# Side-chain recognition between a helical minibinder and FlgC

FlgC is a protein of the rod in the bacterial flagellar basal body. The target here was a FlgC sequence from Planctomycetota, possibly a single domain.

Target sequence: MFRTIDIITSGLVSQRQRLNTIAENVANINTTRDAEGNTAPFQRRFVAFSAEKSDGKAAGVEYQVEKDTTSDPRRVYEPNHPDADGEGYVSYPNINLVTEFVNALEASRAYEANVVSFNTTQKIGDMALRILA

The site was mostly helical. One stretch of the target ran from Ile5 to Ala27 and another from Leu97 to Gln122, both presenting nonpolar side chains interspersed with charged ones. A 69-residue minibinder lay against them with two helices joined by a loop.

Starting binder: DDDDDDDDDDDDEDDEIYKEQLKQQPNFLYKLLEVFEEKMKKQPDLSPEDREILDALIDEFLRDIERMQ

Folding the sequences together gives this model.
């Protein structure tokens, strides 16, 4: 049986993972080769969320890191780039800085909302302990 | 009268991990911002409109980080 604190904590962990994934995407926005040195643009990752299944009760948030395989790479004309193709274009990851930043701001604000909920839950618990004393 | 009172160390350890994550969050966000700024400078196809949007988002992000502290 999950408690309110466990639900909030799962939300904090999942939002922190979303931020880590965004940081990885941004750091690799210009990565045109894989670890083996082959010309292959970095594939954007994202966090997919789902509610945990239970019989009529929410149990928290589950997440998976997935790769975006549906978007085409960004093609930029850079004929002097060592990874340019025969037409002079380089294939970059399909990562948009504005989109990633908006997602980071949303994840950071969601993280902060969970922090507020956690602090409020602890304050209520402290008050209940004082009443019992 | 069960072991809950004596074995709260597990719950306390989870609280300590959680509190440590909270302390590290502003530093993580500052580092994320540095990565964004570096890539904005070197993005070959960043439009002037997107740069303006990103500058505004950076200002919002900084204000959010300051509120966390």
């Amino acid at each position: 049986m999950f408690r309110t604190i466990d639900i909030i904590t799962s939300g904090l962990v999942s939002q922190r993972q979303r931020l880590n994934t965004i940081a990885e995407n941004v750091a690799n926005i210009n990565t045109t080769r894989d670890a083996e040195g082959n010309t292959a643009p970095f594939q954007r990752r994202f966090v997919a969320f789902s509610a945990e299944k239970s019989d009529g009760k929410a149990a928290g948030v589950e997440y998976q890191v997935e790769k975006d395989t549906t978007s085409d790479p960004r093609r930029v004309y850079e004929p002097n780039h060592p990874d340019a193709d025969g037409e002079g274009y380089v294939s970059y990851p399909n990562i948009n800085l504005v989109t990633e930043f908006v997602n980071a701001l949303e994840a950071s604000r969601a993280y902060e909302a969970n922090v507020v909920s956690f602090n409020t839950t602890q304050k209520i618990g402290d008050m209940a302990l004082r009443i019992l004393a | 009268d069960d072991d809950d009172d004596d074995d709260d160390d597990d719950d306390d350890e989870d609280d300590e991990i959680y509190k440590e994550q909270l302390k590290q969050q502003p530093n993580f966000l500052y580092k994320l911002l540095e990565v964004f700024e570096e890539k904005m400078k070197k993005q070959p196809d960043l439009s002037p409109e997107d740069r303006e949007i990103l500058d505004a988002l950076i200002d919002e992000f900084l204000r959010d980080i300051e509120r966390m502290q």

All structures and effects on binding described here were predicted by computation, and none was measured in a laboratory. Every mutation was in the binder, and each mutant was compared with its parent, the best design up to that point.

1. Three mutations were made in the first helix: Asp15 to Lys, Tyr18 to Ile and Gln21 to Arg. Tyr18 had rested on target Leu12 and Phe118, while Asp15 had grazed target Phe118, and Gln21 target Arg16 and Tyr111. Predicted affinity rose, and this mutant became the parent. Ile18 kept the tyrosine's partners and added target Ile5, Lys15 settled against Phe118, and Arg21 remained marginal. Binder Asp14 also formed a salt bridge with target Arg3. Better coverage of the nonpolar patch may have helped, though no single mutation could be credited.

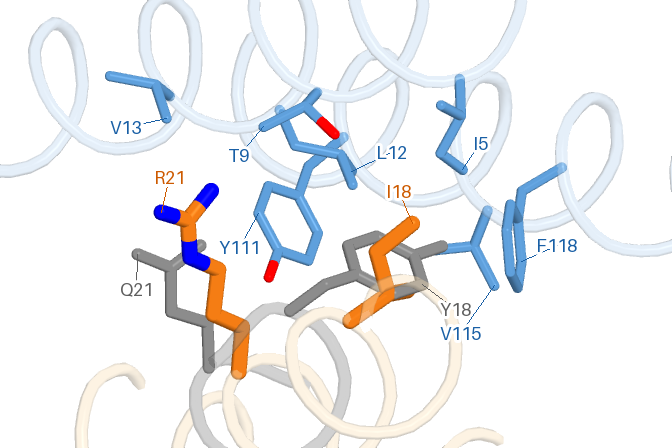
Tyr18 to Ile and Gln21 to Arg near target Ile5, Leu12, Tyr111 and Phe118, with old side chains gray, new ones orange and target residues blue. Only one of the repeated predictions is pictured each time, with dashes for its possible hydrogen bonds; some don't hold up in repeat predictions, and the text doesn't count them.

2. Leu54 to Met was paired with Glu60 to Gln. The leucine had lain against target Leu97, Val98 and Phe101, and the glutamate had touched target Leu105 and formed a salt bridge with Arg109. Predicted affinity was essentially unchanged, so the parent stayed. Both new side chains kept the same neighbors, although the salt bridge disappeared. Flexible, nonpolar methionine apparently filled the leucine's place, and the charge at position 60 seemed dispensable.

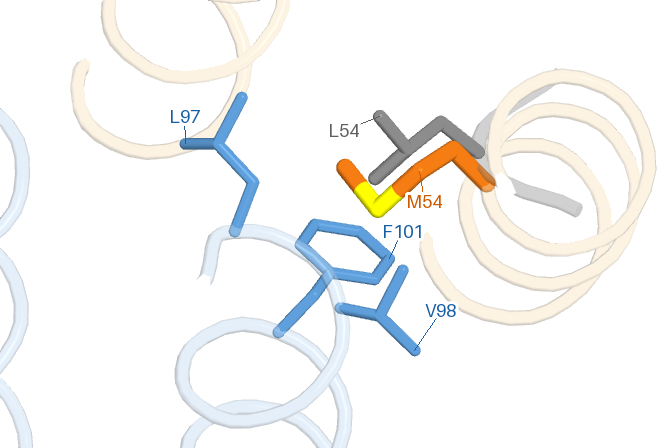
Leu54 to Met beside target Leu97, Val98 and Phe101.

3. This mutant combined Asp4 to Val, Gln43 to Ser and Leu57 to Phe. Asp4 had had no stable partner. Gln43, in the loop, had touched target Ile29 and Leu97 and hydrogen-bonded to Asn30, while Leu57 had met target Phe101 and Val102. A large predicted loss followed, and the mutant was dropped. Ser43 only brushed Leu97, whereas Phe57 added target Leu105 and Val4 stayed clear of the interface. The lost loop contacts or crowding by the new ring could have been responsible.

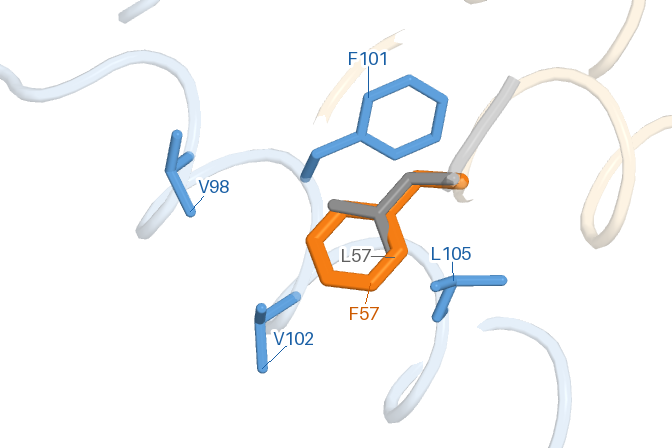
Leu57 to Phe among target Val98, Phe101, Val102 and Leu105.

4. Asp11 to Asn accompanied Ile18 to Val and Ile53 to Val. Asp11 had made no lasting contact, Ile18 had covered target Ile5, Leu12 and Phe118, and Ile53 had touched target Val98. The mutant matched the parent in silico and did not replace it. Val18 retained only Phe118, Val53 scarcely reached Val98, and Asn11 skimmed target Ile5. Trimming a methyl group at these positions therefore appeared tolerable.

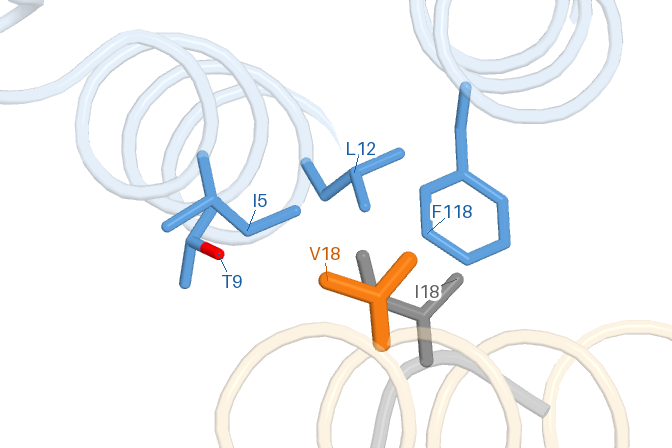
Ile18 to Val near target Ile5, Thr9, Leu12 and Phe118.

5. The mutations were Gln25 to Arg, Phe28 to Ile and Asp50 to Pro. Gln25 had hydrogen-bonded to target Arg16 and leaned on Tyr111, Phe28 had spanned target Arg16, Leu19 and Asn20, and Asp50 had touched target Val98. Predicted affinity fell sharply, and the parent was retained. No reliable bound arrangement emerged, so contacts could not explain the result. Repulsion between Arg25 and target Arg16, loss of the ring, or distortion of the second helix by proline were all possible.

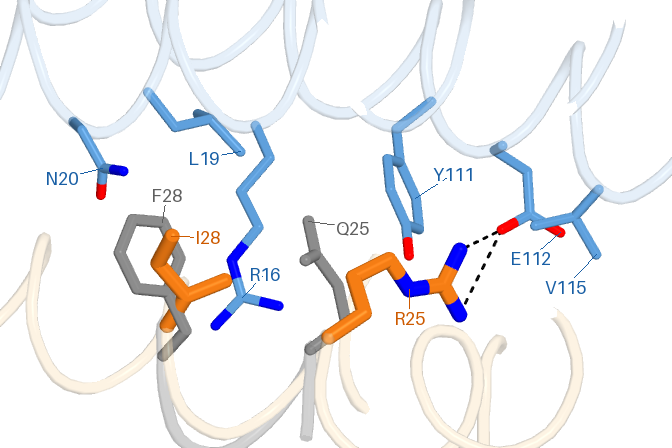
Phe28 to Ile and Gln25 to Arg near target Arg16, Leu19, Asn20 and Tyr111.

6. Ile18 to Val returned, this time with Phe61 to Ile. Ile18 had contacted target Ile5, Leu12 and Phe118, and Phe61 had rested on target Phe101 and Leu105. The mutant underperformed in silico and was set aside. Val18 lost Ile5, Ile61 kept the ring's partners, and binder Asp64 came close to the like-charged target Glu112. Since valine had been tolerated in mutant 4, suspicion fell on Ile61, whose short, branched side chain may have filled the space less well.

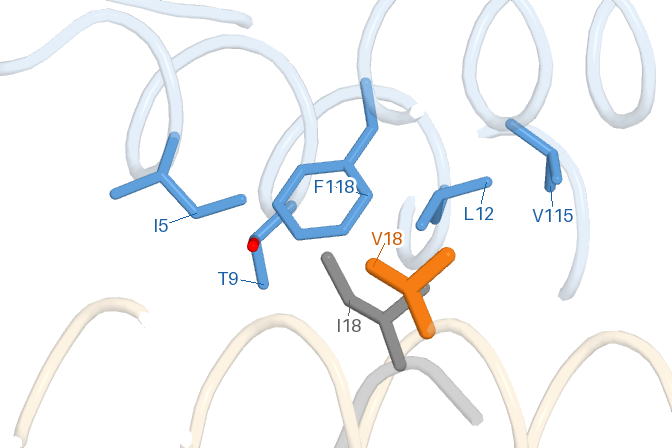
Ile18 to Val with target Ile5, Leu12, Val115 and Phe118.

7. Phe36 to Tyr was joined by Phe61 to Met. Phe36 had sat among target Ile22, Val26, Leu97, Glu100, Phe101 and Ala104, and Phe61 against target Phe101 and Leu105. There was no clear predicted gain or loss, and the parent stood. Tyr36 kept Val26, Leu97 and Phe101 and hydrogen-bonded to the backbone of the latter two, perhaps offsetting its lost contacts. Met61 kept its partners and added Ala104, suggesting that a long, pliable side chain could substitute for that ring.

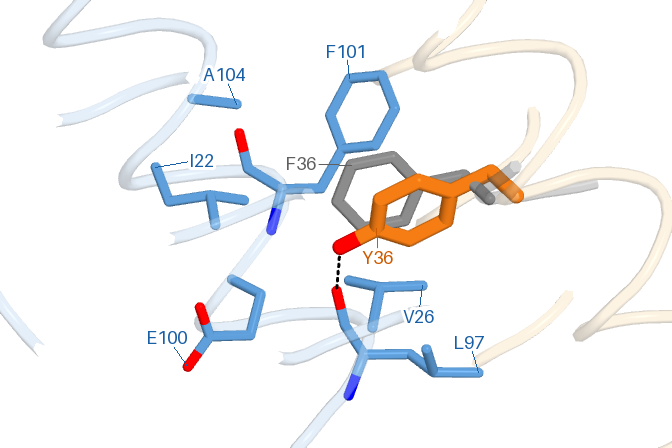
Phe36 to Tyr among target Ile22, Val26, Leu97, Glu100, Phe101 and Ala104.

8. Phe28 to Gln and Met68 to Arg came next. The phenylalanine had lain across target Arg16, Leu19 and Asn20, and the methionine beside target Glu112. Predicted affinity held level, leaving the parent in place. Gln28 still touched Leu19 and hydrogen-bonded to Asn20 and the Arg16 backbone. Arg68 formed a salt bridge with Glu112 and hydrogen bonds with target Ser108. Binder Gln24 also replaced Gln25 in bonding to Arg16. The new polar contacts probably only repaid the cost of lost packing and displaced water.

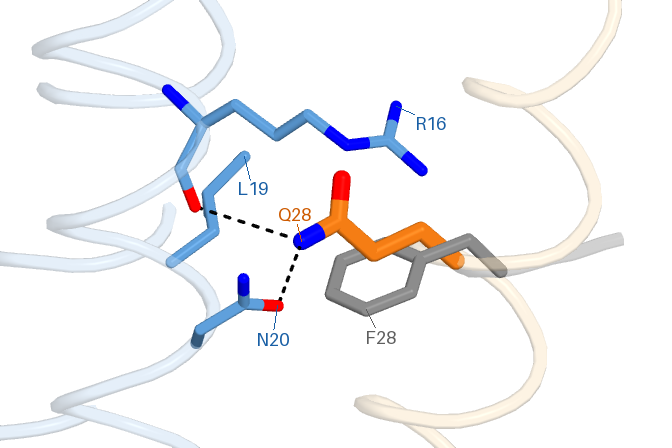
Phe28 to Gln beside target Arg16, Leu19 and Asn20.

9. Gln25 to Leu was combined with Arg67 to Thr. Gln25 had touched target Tyr111 and hydrogen-bonded to Arg16, while Arg67 had sat near the like-charged target Arg109. Predicted affinity was lower, and neither mutation was kept. Leu25 retained Tyr111 but could not make the hydrogen bond, and Thr67 found no stable partner. Binder Asp14 and Ile18 also lost target Arg3 and Ile5, respectively. Leaving Arg16 without its polar partner may have outweighed any relief of repulsion.

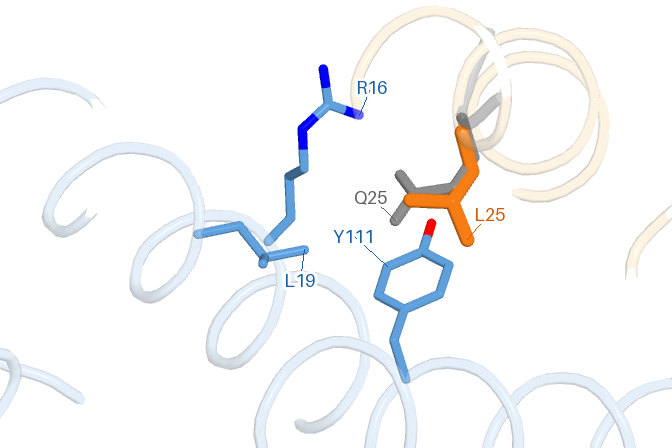
Gln25 to Leu near target Arg16, Leu19 and Tyr111.

10. This mutant carried Leu54 to Val and Arg67 to His. Leu54 had reached target Leu97, Val98 and Phe101, and Arg67 had been close to target Arg109. Predicted affinity dropped steeply, so the parent remained. Val54 touched only Phe101, His67 made no persistent contact, and the salt bridge from binder Asp14 to target Arg3 was lost. Given the tolerance of methionine, valine was probably too short. However, both replacements of Arg67 had accompanied losses, so that position might also have contributed.

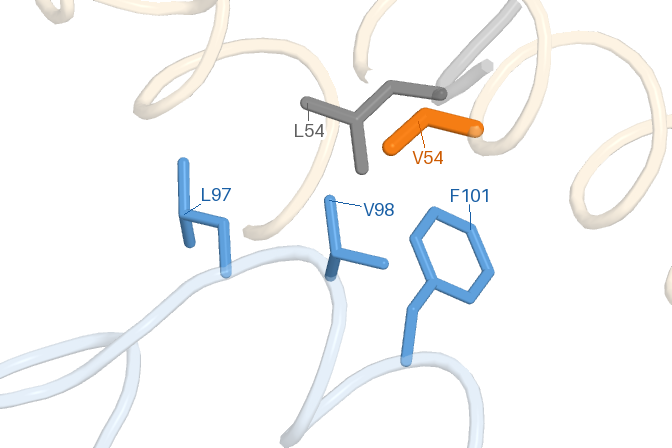
Leu54 to Val beside target Leu97, Val98 and Phe101.

11. Ile18 to Thr, Leu33 to Ile and Phe36 to Leu were made together. Ile18 had covered target Ile5, Leu12 and Phe118, Leu33 had touched target Phe101, and Phe36 had filled the pocket between target Ile22, Val26, Leu97 and Phe101. The result was a predicted loss, and the mutant was discarded. Thr18 kept only Phe118, Ile33 hardly met Phe101, and Leu36 held only Leu97 and Phe101. Nonpolar packing had thinned at every mutated position, a plausible shared cause.

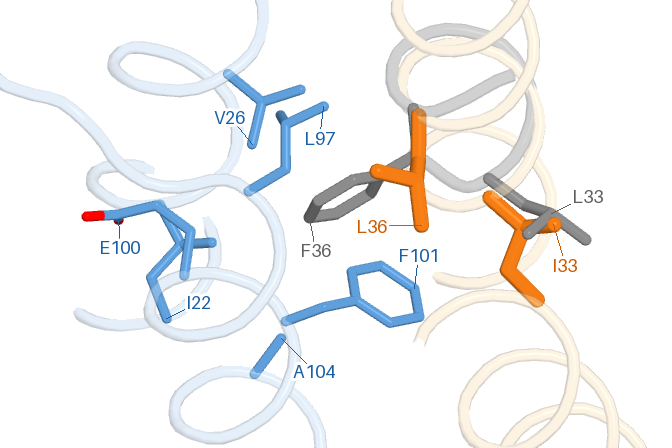
Phe36 to Leu and Leu33 to Ile near target Ile22, Val26, Leu97 and Phe101.

12. Asp11 to Gln, Lys39 to Tyr and Leu57 to Ile formed this mutant. Asp11 had lacked a stable partner. Lys39 had lain along target Val26, Ala27 and Ile29, hydrogen-bonding to the Ala27 backbone, and Leu57 had touched target Phe101 and Val102. Predicted affinity barely moved, and the parent was kept. Tyr39 retained Val26 and Ala27 without the hydrogen bond, Ile57 added target Leu105, and Gln11 grazed target Arg3 and Ile5. Small gains and losses may have cancelled.

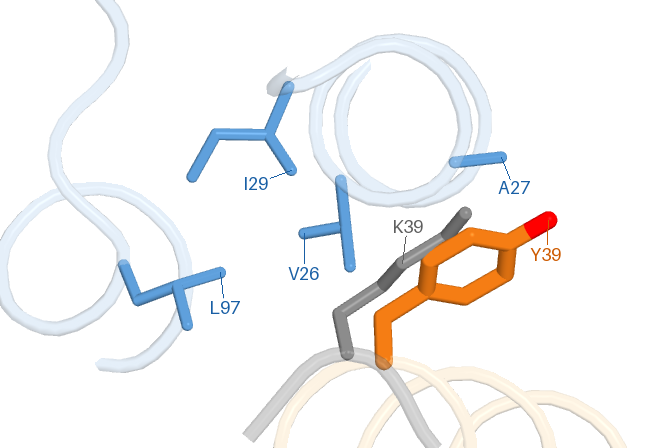
Lys39 to Tyr near target Val26, Ala27, Ile29 and Leu97.

13. Phe36 to Ser was paired with Leu54 to Ile. The ring had occupied the pocket bounded by target Ile22, Val26, Leu97 and Phe101, and the leucine had met target Leu97, Val98 and Phe101. The mutant underperformed badly in silico and was abandoned. Ile54 preserved the leucine's contacts, but Ser36 reached only Phe101, and neighboring binder Val35 lost target Val26. The emptied pocket was the likelier cause, although branching near the backbone at position 54, as with valine, could also have mattered.

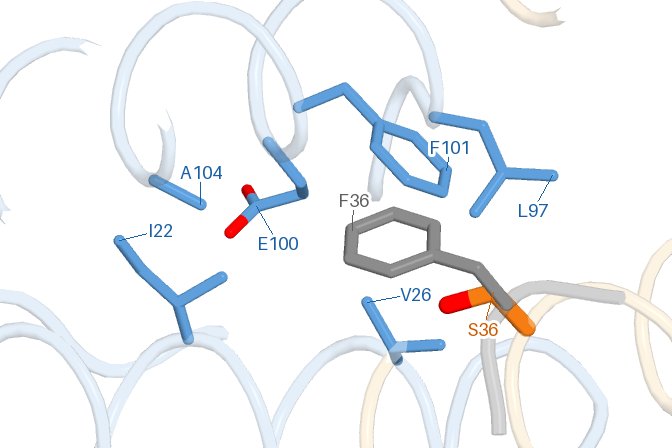
Phe36 to Ser among target Ile22, Val26, Leu97, Glu100, Phe101 and Ala104.

14. Arg21 to Glu and Asp64 to Ile altered a charge on each helix. Arg21 had only skimmed target Val13, Arg16 and Tyr111, whereas Asp64 had formed a salt bridge with target Arg109. Predicted affinity fell, and the parent continued. Glu21 gained a salt bridge with Arg16 and a hydrogen bond with Tyr111, while Ile64 lay against target Ser108 and Glu112. The cost may have come from trading the Arg109 salt bridge for a nonpolar group in polar surroundings.

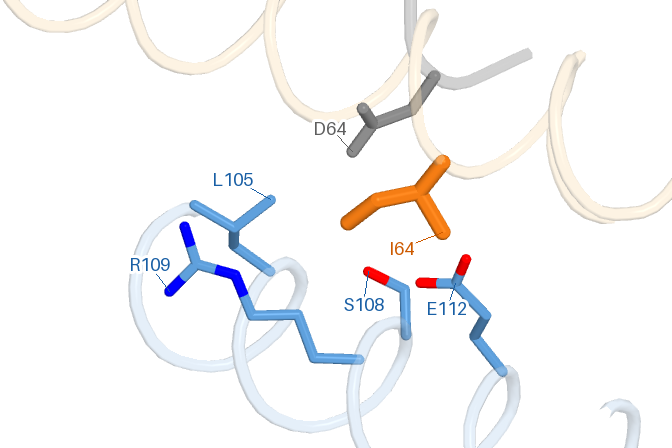
Asp64 to Ile near target Leu105, Ser108, Arg109 and Glu112.

15. Asp7 to Pro was combined with Leu22 to Ile. Asp7, near the start of the first helix, had had no stable partner, and Leu22 had touched target Tyr111 and Val115. The mutant outperformed its parent in silico and took its place. Ile22 of the binder kept Val115 and exchanged Tyr111 for target Phe118, while binder Ile18 lost target Leu12. Pro7 stayed off the interface. A better fit near Phe118 or a more ordered helix start could have explained the gain, but the two were not separated.

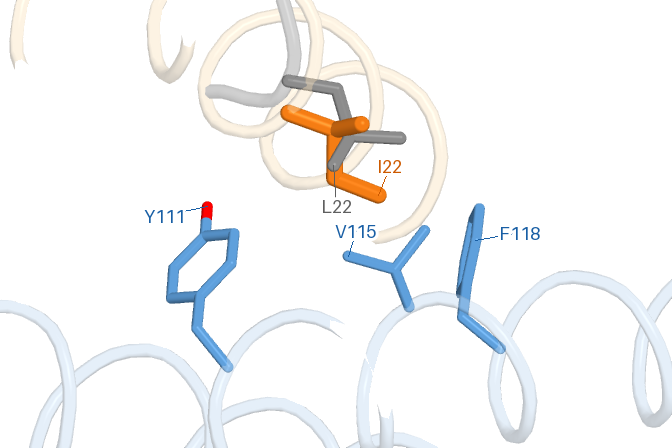
Leu22 to Ile beside target Tyr111, Val115 and Phe118.

16. In the new parent, the mutations were Ile22 to Leu, Phe36 to Ser and Phe61 to Trp. Binder Ile22 had touched target Val115 and Phe118, Phe36 had filled its pocket beside target Val26 and Leu97, and Phe61 had met target Phe101, Leu105 and Ser108. Predicted affinity was much lower, and none was retained. Leu22 lost Phe118, Ser36 again held only Phe101, and Trp61 shifted to target Ala104 and Leu105. The resemblance to mutant 13 implicated the serine, though the other mutations may have added to the loss.

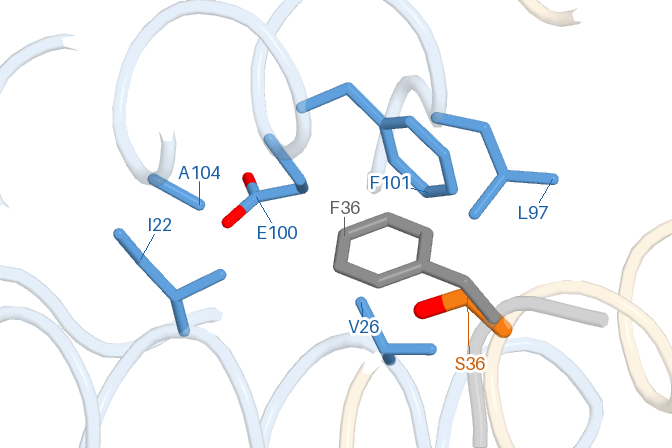
Phe36 to Ser with target Ile22, Val26, Leu97, Glu100, Phe101 and Ala104.

17. Ile58 to Ser accompanied Glu60 to Ile. Ile58 had touched target Phe101, and Glu60 had lain on target Leu105 while pairing with Arg109. No appreciable change in predicted affinity resulted, so the parent stayed. Ser58 still reached Phe101, and Ile60 kept Leu105 but lost Arg109. As in mutant 2, that salt bridge seemed expendable, perhaps because binder Asp64 also served Arg109.

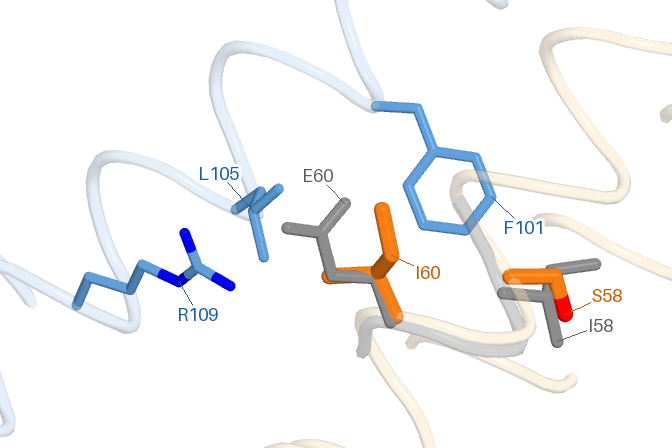
Glu60 to Ile and Ile58 to Ser near target Phe101, Leu105 and Arg109.

18. Lys19 to Trp was made with Phe36 to Arg. Lys19 had rested on target Phe118, and Phe36 among target Ile22, Val26, Leu97, Glu100 and Phe101. The predicted loss was large, and the parent was retained. The complex could not be modelled with confidence, leaving no contacts to interpret. Placing a charge in a mostly nonpolar pocket was a likely cause, although the bulky tryptophan could not be excluded.

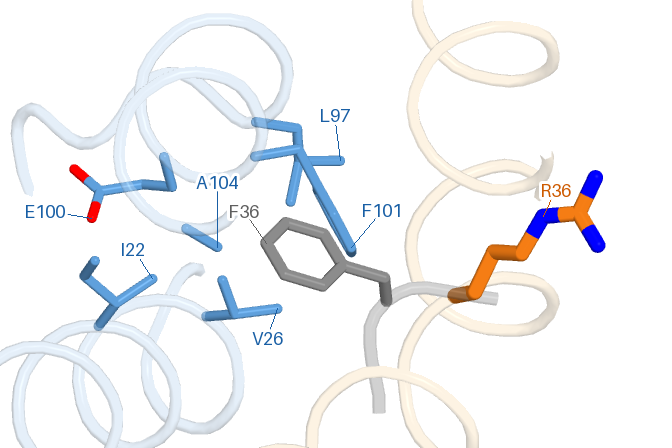
Phe36 to Arg among target Ile22, Val26, Leu97, Glu100, Phe101 and Ala104.

The best design was mutant 15, which carried Asp7 to Pro, Asp15 to Lys, Tyr18 to Ile, Gln21 to Arg and Leu22 to Ile. Its predicted affinity was far higher than that of the starting binder, and its interface was modelled with confidence.

Final binder: DDDDDDPDDDDDEDKEIIKERIKQQPNFLYKLLEVFEEKMKKQPDLSPEDREILDALIDEFLRDIERMQ

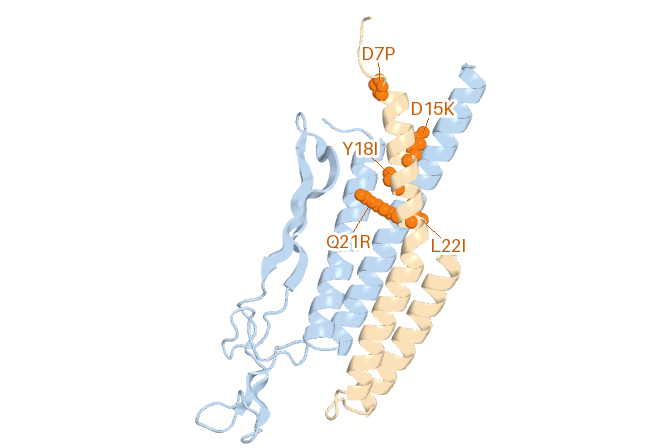
The whole final complex, with the target pale blue, the binder pale orange and side chains that differ from the start as orange spheres.

Because mutations always came in groups, the preferences of individual positions remained inferences. The predictions favored a nonpolar core around target Val26, Leu97, Val98, Phe101 and Leu105. It was best served by an aromatic ring at binder position 36, leucine or methionine at 54, leucine or isoleucine at 57, and phenylalanine or methionine at 61. Both gains involved the patch around target Ile5, Val115 and Phe118, which ended up covered by binder Lys15, Ile18, Lys19 and Ile22.

At the margins, the predictions favored keeping binder Gln25 by target Arg16, Gln43 by target Asn30 and Asp64 by target Arg109. Binder positions 28, 39, 58, 60 and 68 accepted quite different chemistry, and added salt bridges did not in themselves bring a predicted gain. The changes to avoid were a smaller or charged side chain at binder position 36, short branched ones at 54 and 61, and nonpolar replacements at 25 and 64.